The target is toxin ParE1/3/4 from Mesorhizobium: MAYKVTYRPLAVGDLDRIYDFIALDSAERAFSYVSRIRDHCDKLSEMPERGVPRDDLAPGVRTLSFERRVLIAYRVDHNAVRIVRVFYAGQDFPSEWVES

The starting antibody Fv, numbered sequentially along each chain: VH: EVQLQQSGPELVQPGASVKISCKTSGYDFTDLIFHWVKQSHGKSLEWIGGIIPLLNFASYKQSFKDKATLTVDKSSSTAYMELNSLTSEDSAVYYCATDGYKYWGQGTLVTVSA VL: DILLTQSPAILSVSPGERVSFSCRASQSVGDYLHWFQQRINGSPRLLIEYASDLKSGIPSRFSGSGSGTDFTLTINSVESEDIADYYCQQNLYPPYTFGSGTKLEIK

Predicted structure:
Amino acid sequence: MAYKVTYRPLAVGDLDRIYDFIALDSAERAFSYVSRIRDHCDKLSEMPERGVPRDDLAPGVRTLSFERRVLIAYRVDHNAVRIVRVFYAGQDFPSEWVES
Amino acid sequence: EVQLQQSGPELVQPGASVKISCKTSGYDFTDLIFHWVKQSHGKSLEWIGGIIPLLNFASYKQSFKDKATLTVDKSSSTAYMELNSLTSEDSAVYYCATDGYKYWGQGTLVTVSA
Amino acid sequence: DILLTQSPAILSVSPGERVSFSCRASQSVGDYLHWFQQRINGSPRLLIEYASDLKSGIPSRFSGSGSGTDFTLTINSVESEDIADYYCQQNLYPPYTFGSGTKLEIK
């Protein structure tokens, strides 16, 4: 059974900021990197529980790392994987969890 | 499951433009990343470029930067590629693909007649 | 641009034989190497992603191996429906590139 992978508003903003940061150096590399992050998230459609449980961040949250520099935070619903945040290397975890 | 339906074949004159559509169903359009691929008769596949609807950003292979324009229309769940200043070298089948190339359209044959 | 060199250009085998397709990258692409099948008059079909991950719905006779620069697609026991062109593709570094393809023929 395949889950639909969707992106919450804060995750969209997170991806946009990652893109903008890399695009200062290369727009082509920014496109590739964001595309690979999203491709990695898509694997959750078939393996939604592969990420590490992180109820310490918020109830029901799981995290999945990508290329040592990105931490993807998501939740699993009945039919969907909801990407709630995408953290890039060098970001501190928020002292208070905020998601959309 | 995502379905990609492309617009039909095009027979055009040299110097004309063509706009190929790729309509999606079965998935949220903004959650996809679209790629466009050219295949000339009897030849391999060539990546033209891609577009991320969520961010409205496109990236192109250098050789196509002056040839192709990628756009999206979120309200109709359709990705577009416009090819301009067509020559016989542009005659090919053009594919849209998405989600890590997991889903492909059926292809659009473009024939540029002399 | 990353050049993907596929060899041989044509494989001609009998049903039931084991066959291997080679793809060599001009520089390392890690495991961001994917394999596609294209039957005559068809669209490309993804078989293997990330060098070795067999896609759901693809017969288990297909497998992939390798990393970095040297990659192999294998069909354990070839069937007549496997007549097609096979392409490798990398998506680590833009522009994304495809190999020149290997045509599989059944004797």

All structures and binding outcomes here are computed predictions, and none has been measured experimentally.

## Mutant 1

What does heavy-chain Phe57 to Val do in CDR-H2?

Result: A large predicted gain makes this mutant the parent. Both side chains pack against target Tyr19, and heavy-chain His35 loses contact with target Phe31. Compact valine may fit better, though the contacts do not show why.

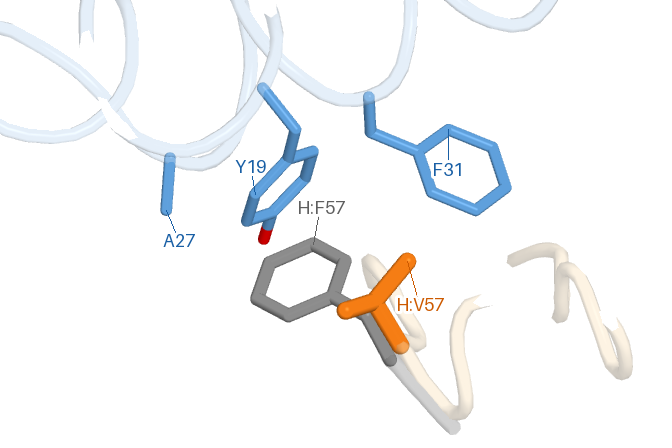
Heavy-chain Phe57 (old, gray) to Val (new, orange), with target Tyr19, Ala27 and Phe31 (blue). Here and below, any dashes link polar atoms that lie close in one sampled model; the text goes by what most predictions agree on, which may be fewer bonds.

## Mutant 2

How does light-chain Pro94 to Arg fare in CDR-L3?

Result: The modelled interaction gets much weaker, so the parent stays. Proline rests against target Glu28 and Ser32, whereas arginine yields no reliable binding arrangement. It may be too bulky here.

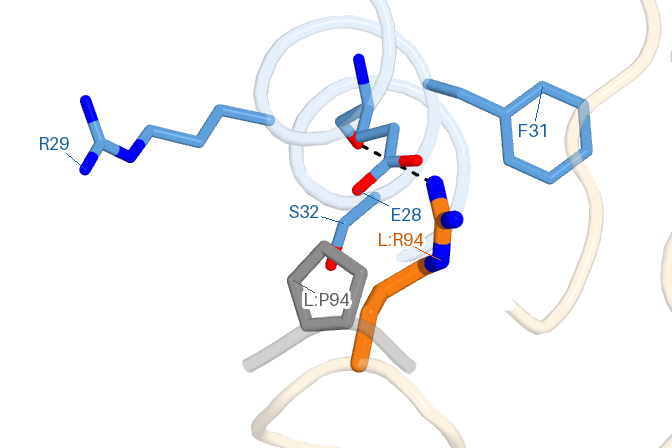
Light-chain Pro94 to Arg, with target Glu28, Arg29, Phe31 and Ser32.

## Mutant 3

What follows from heavy-chain Asp28 to Ala, Ile33 to Leu, Val57 to Ile and Ser59 to Pro?

Result: A large predicted loss rules out this set. The antibody shifts, and residue 33 trades target Arg38 for Phe31. Heavy-chain Leu55 leaves target Asp16, and heavy-chain Lys65 loses its salt bridge to target Glu28. No single substitution can be blamed.

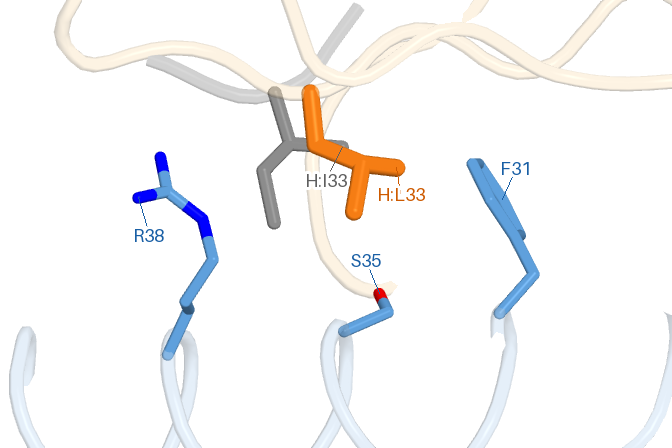
Heavy-chain Ile33 to Leu, with target Phe31, Ser35 and Arg38.

## Mutant 4

What about heavy-chain Thr30 to Tyr, Ile51 to Gln, Leu55 to Gly and Val57 to Ala?

Result: These are expected to reduce affinity sharply and are dropped. Tyr30 gains a backbone hydrogen bond to target Arg38, and Ala57 still meets target Tyr19. Glycine, however, cannot reproduce leucine's packing on target Leu15 and Asp16, a plausible cost.

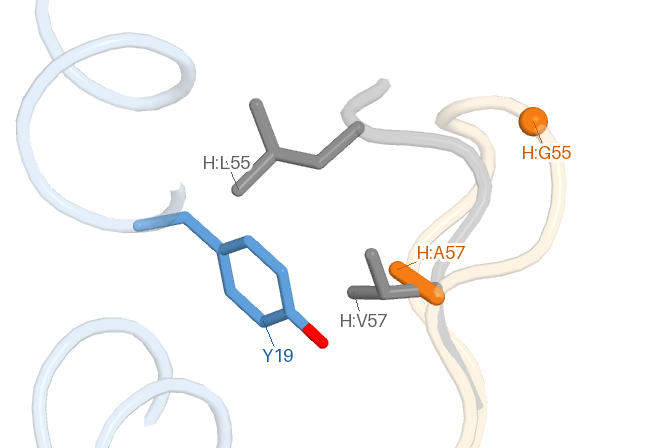
Heavy-chain Leu55 to Gly and Val57 to Ala, with target Tyr19 and the old binder overlaid on the new pose.

## Mutant 5

What does heavy-chain Asp99 to Met do in CDR-H3?

Result: The predicted effect is positive, and this becomes the parent. Aspartate sits near target Asp42, another negative charge; neutral methionine packs against it, probably relieving repulsion. Heavy-chain Lys102 switches its salt bridge from target Asp42 to Glu46.

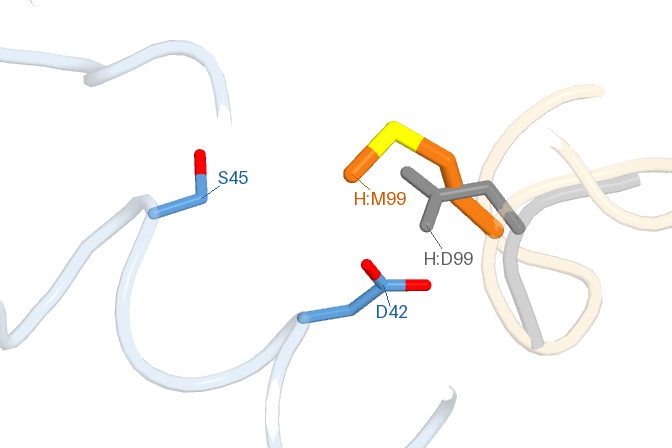
Heavy-chain Asp99 to Met, with target Asp42 and Ser45.

## Mutant 6

How does heavy-chain Ala58 to Lys combine with light-chain Leu92 to Tyr, Tyr93 to Leu and Pro94 to Ala?

Result: The combination is predicted to be beneficial and becomes the parent. Tyr92 packs on target Arg36, as leucine did, and Leu93 newly reaches target Arg29. Ala94, which has the backbone NH that proline lacks, hydrogen-bonds to target Ser32. Light-chain Asn91 gains a hydrogen bond to target Asp39, while Lys58 stays peripheral. Credit belongs to the group.

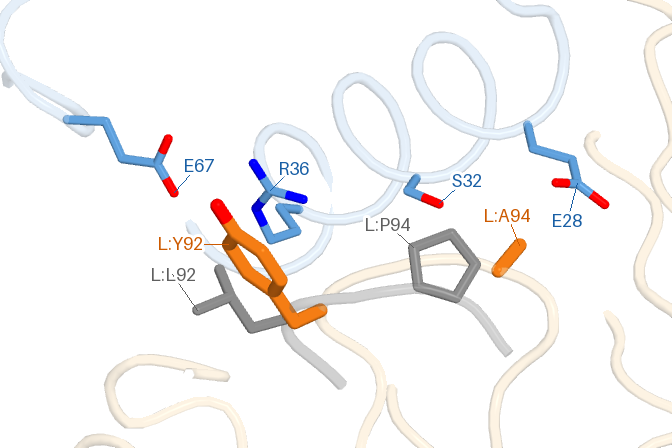
Light-chain Leu92 to Tyr and Pro94 to Ala, with target Glu28, Ser32, Arg36 and Glu67.

## Mutant 7

What happens with heavy-chain Ile33 to Thr plus light-chain Asn91 to Gln, Pro95 to Arg and Tyr96 to Phe?

Result: The modelled interaction gets weaker, and the parent is kept. Thr33 hydrogen-bonds to target Arg38, and Arg95 forms a salt bridge with target Glu28. These apparently fail to offset losing isoleucine's packing and the light-chain contacts with target Arg29, Ser32 (from Ala94) and Asp39.

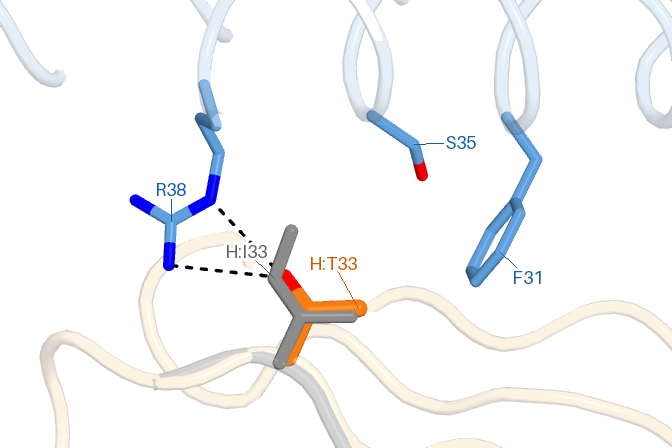
Heavy-chain Ile33 to Thr, with target Phe31, Ser35 and Arg38.

## Mutant 8

What does light-chain Tyr50 to Val do in CDR-L2?

Result: It is predicted to be neutral and is not retained. Tyrosine lies against target Lys43, which valine only grazes, so this packing seems dispensable.

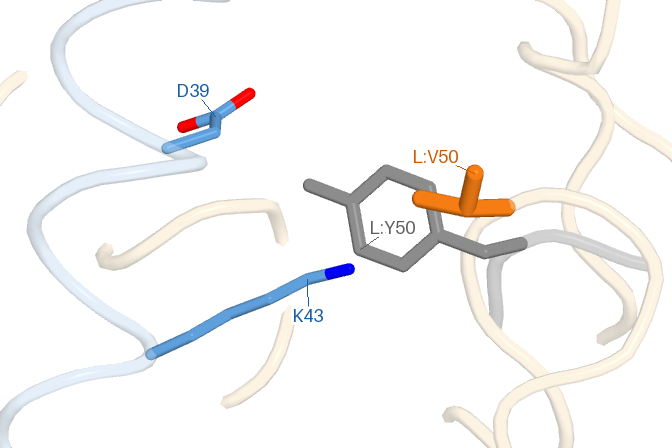
Light-chain Tyr50 to Val, with target Asp39 and Lys43.

## Mutant 9

How about heavy-chain Leu55 to Ser with light-chain Tyr32 to Leu, Tyr92 to Phe and Ala94 to Ser?

Result: The predicted effect is strongly negative, so the parent stands. Ser55 hydrogen-bonds to target Asp16 but gives up leucine's packing. Leu32 still meets target Arg36 but has no hydroxyl for Glu67, and Ser94 bonds to target Glu28's backbone instead of Ser32. Any of these could contribute.

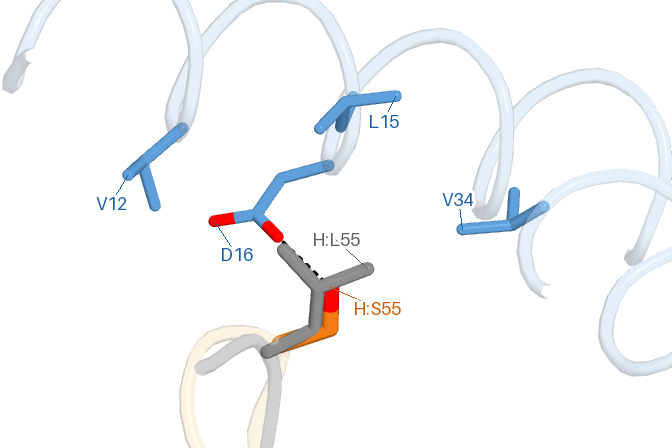
Heavy-chain Leu55 to Ser, with target Val12, Leu15, Asp16 and Val34.

## Mutant 10

What does light-chain Tyr92 to His do?

Result: Predicted affinity holds level, and tyrosine stays. Histidine loses the packing on target Arg36 but keeps the backbone hydrogen bond, suggesting that this side chain matters little.

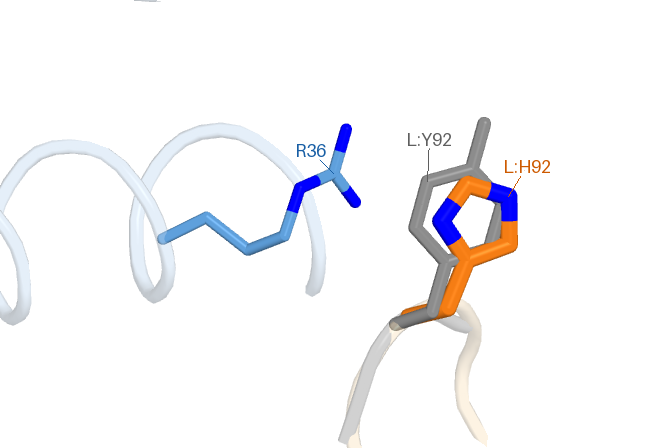
Light-chain Tyr92 to His, with target Arg36.

## Mutant 11

And heavy-chain Ser59 to Thr in CDR-H2?

Result: The predicted effect is neutral, leaving serine in place. Both small side chains rest on target Phe31, and the extra methyl group apparently offers no advantage.

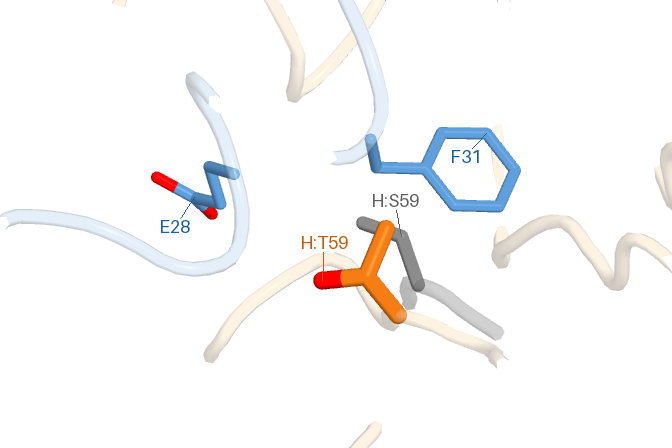
Heavy-chain Ser59 to Thr, with target Glu28 and Phe31.

## Mutant 12

What comes of heavy-chain Tyr27 to Glu, Ile52 to Met and Leu54 to Trp, with light-chain Tyr32 to Asp?

Result: The set is predicted to be highly deleterious and is discarded. Met52 and Trp54 reach further across the target, but Glu27 loses tyrosine's packing on target Lys4 and its hydrogen bond to Val5's backbone. Asp32 likewise loses hold of target Arg36 and Glu67. Acids seem poor replacements for these rings, though neither is tested alone.

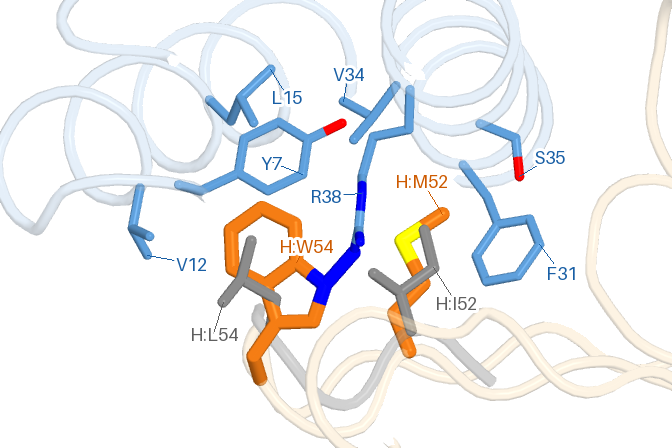
Heavy-chain Leu54 to Trp and Ile52 to Met, with target residues including Val12, Leu15, Phe31 and Arg38.

## Mutant 13

How does light-chain Tyr50 to Phe fare?

Result: The modelled interaction is essentially unchanged, as is the parent. Phenylalanine keeps target Lys43 and adds His40. Like valine, it suggests a permissive position.

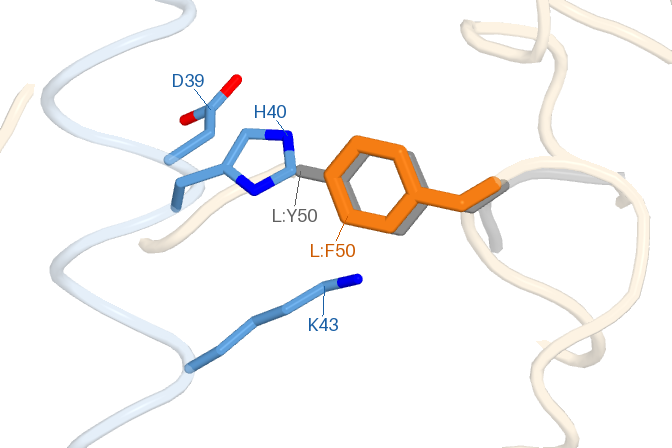
Light-chain Tyr50 to Phe, with target Asp39, His40 and Lys43.

## Mutant 14

What about heavy-chain Ser59 to Leu?

Result: No gain or loss is predicted, so serine remains. Leucine reaches target Ala27 and Glu28 besides Phe31. As with threonine, heavy-chain Val57 loses contact with target Phe31, perhaps cancelling any benefit.

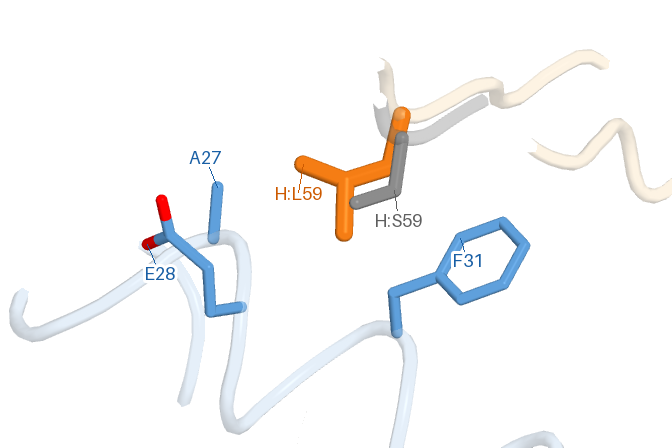
Heavy-chain Ser59 to Leu, with target Ala27, Glu28 and Phe31.

## Mutant 15

What does heavy-chain Thr30 to Val do in CDR-H1?

Result: It is expected to leave affinity about the same and is not adopted. Both similarly shaped residues only skim target Arg38, so the hydroxyl appears unimportant.

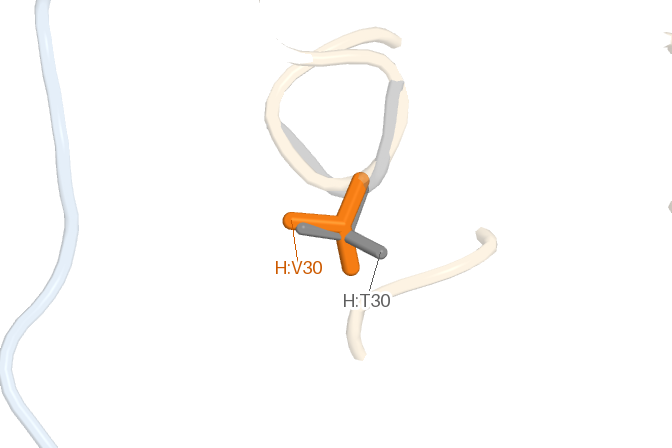
Heavy-chain Thr30 to Val, with no target residue close enough to draw.

## Mutant 16

What follows from heavy-chain Tyr101 to Phe with light-chain Asp31 to Ser, Tyr92 to Leu and Tyr96 to Phe?

Result: The set is predicted to be neutral, and the parent remains. Residues 101 and 31 have no stable target contact before or after. Leu92 preserves tyrosine's contacts with target Arg36, while Phe96 settles against target Ser32.

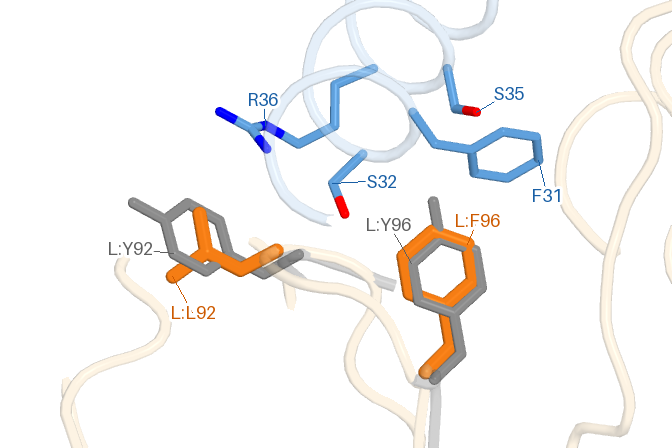
Light-chain Tyr92 to Leu and Tyr96 to Phe, with target Phe31, Ser32, Ser35 and Arg36.

## What the target wants

Mutant 6 is the best overall, a large predicted gain over the start. It carries heavy-chain Val57, Lys58 and Met99 with light-chain Tyr92, Leu93 and Ala94.

Its sequence is: VH: EVQLQQSGPELVQPGASVKISCKTSGYDFTDLIFHWVKQSHGKSLEWIGGIIPLLNVKSYKQSFKDKATLTVDKSSSTAYMELNSLTSEDSAVYYCATMGYKYWGQGTLVTVSA VL: DILLTQSPAILSVSPGERVSFSCRASQSVGDYLHWFQQRINGSPRLLIEYASDLKSGIPSRFSGSGSGTDFTLTINSVESEDIADYYCQQNYLAPYTFGSGTKLEIK

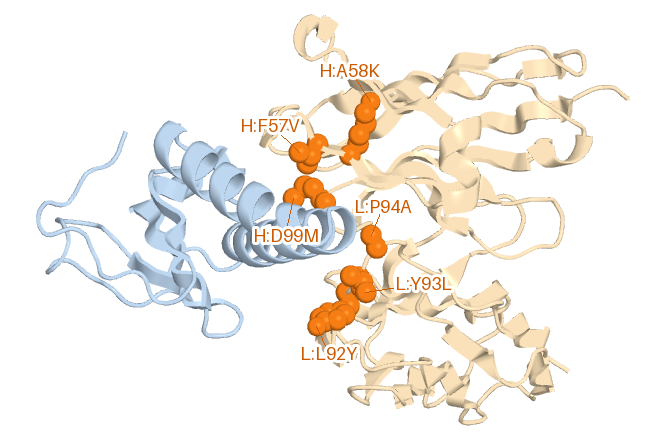
The final complex, with the target pale blue, the binder pale orange and substituted side chains as orange spheres.

The predictions favor aliphatic heavy-chain residues against the target's helices: Ile33 on Ser35 and Arg38, Ile52 on Phe31, Leu54 on Val12, Leu55 on Leu15 and Asp16, and compact Val57 on Tyr19 and Phe31. They also prefer uncharged methionine to aspartate at heavy-chain 99, near target Asp42.

The favored design keeps tyrosines at heavy-chain 27, against target Lys4 and Val5, and light-chain 32, against target Arg36 and Glu67. Light-chain Asn91 and the backbones of Tyr92 and Ala94 hydrogen-bond to target Asp39, Arg36 and Ser32, respectively. Heavy-chain 30 and 59 and light-chain 50 and 92 tolerate some variation.

The predictions argue against arginine at light-chain 94. Less certainly, since the evidence comes from combined substitutions, they discourage shrinking heavy-chain Leu55 or replacing heavy-chain Tyr27 or light-chain Tyr32.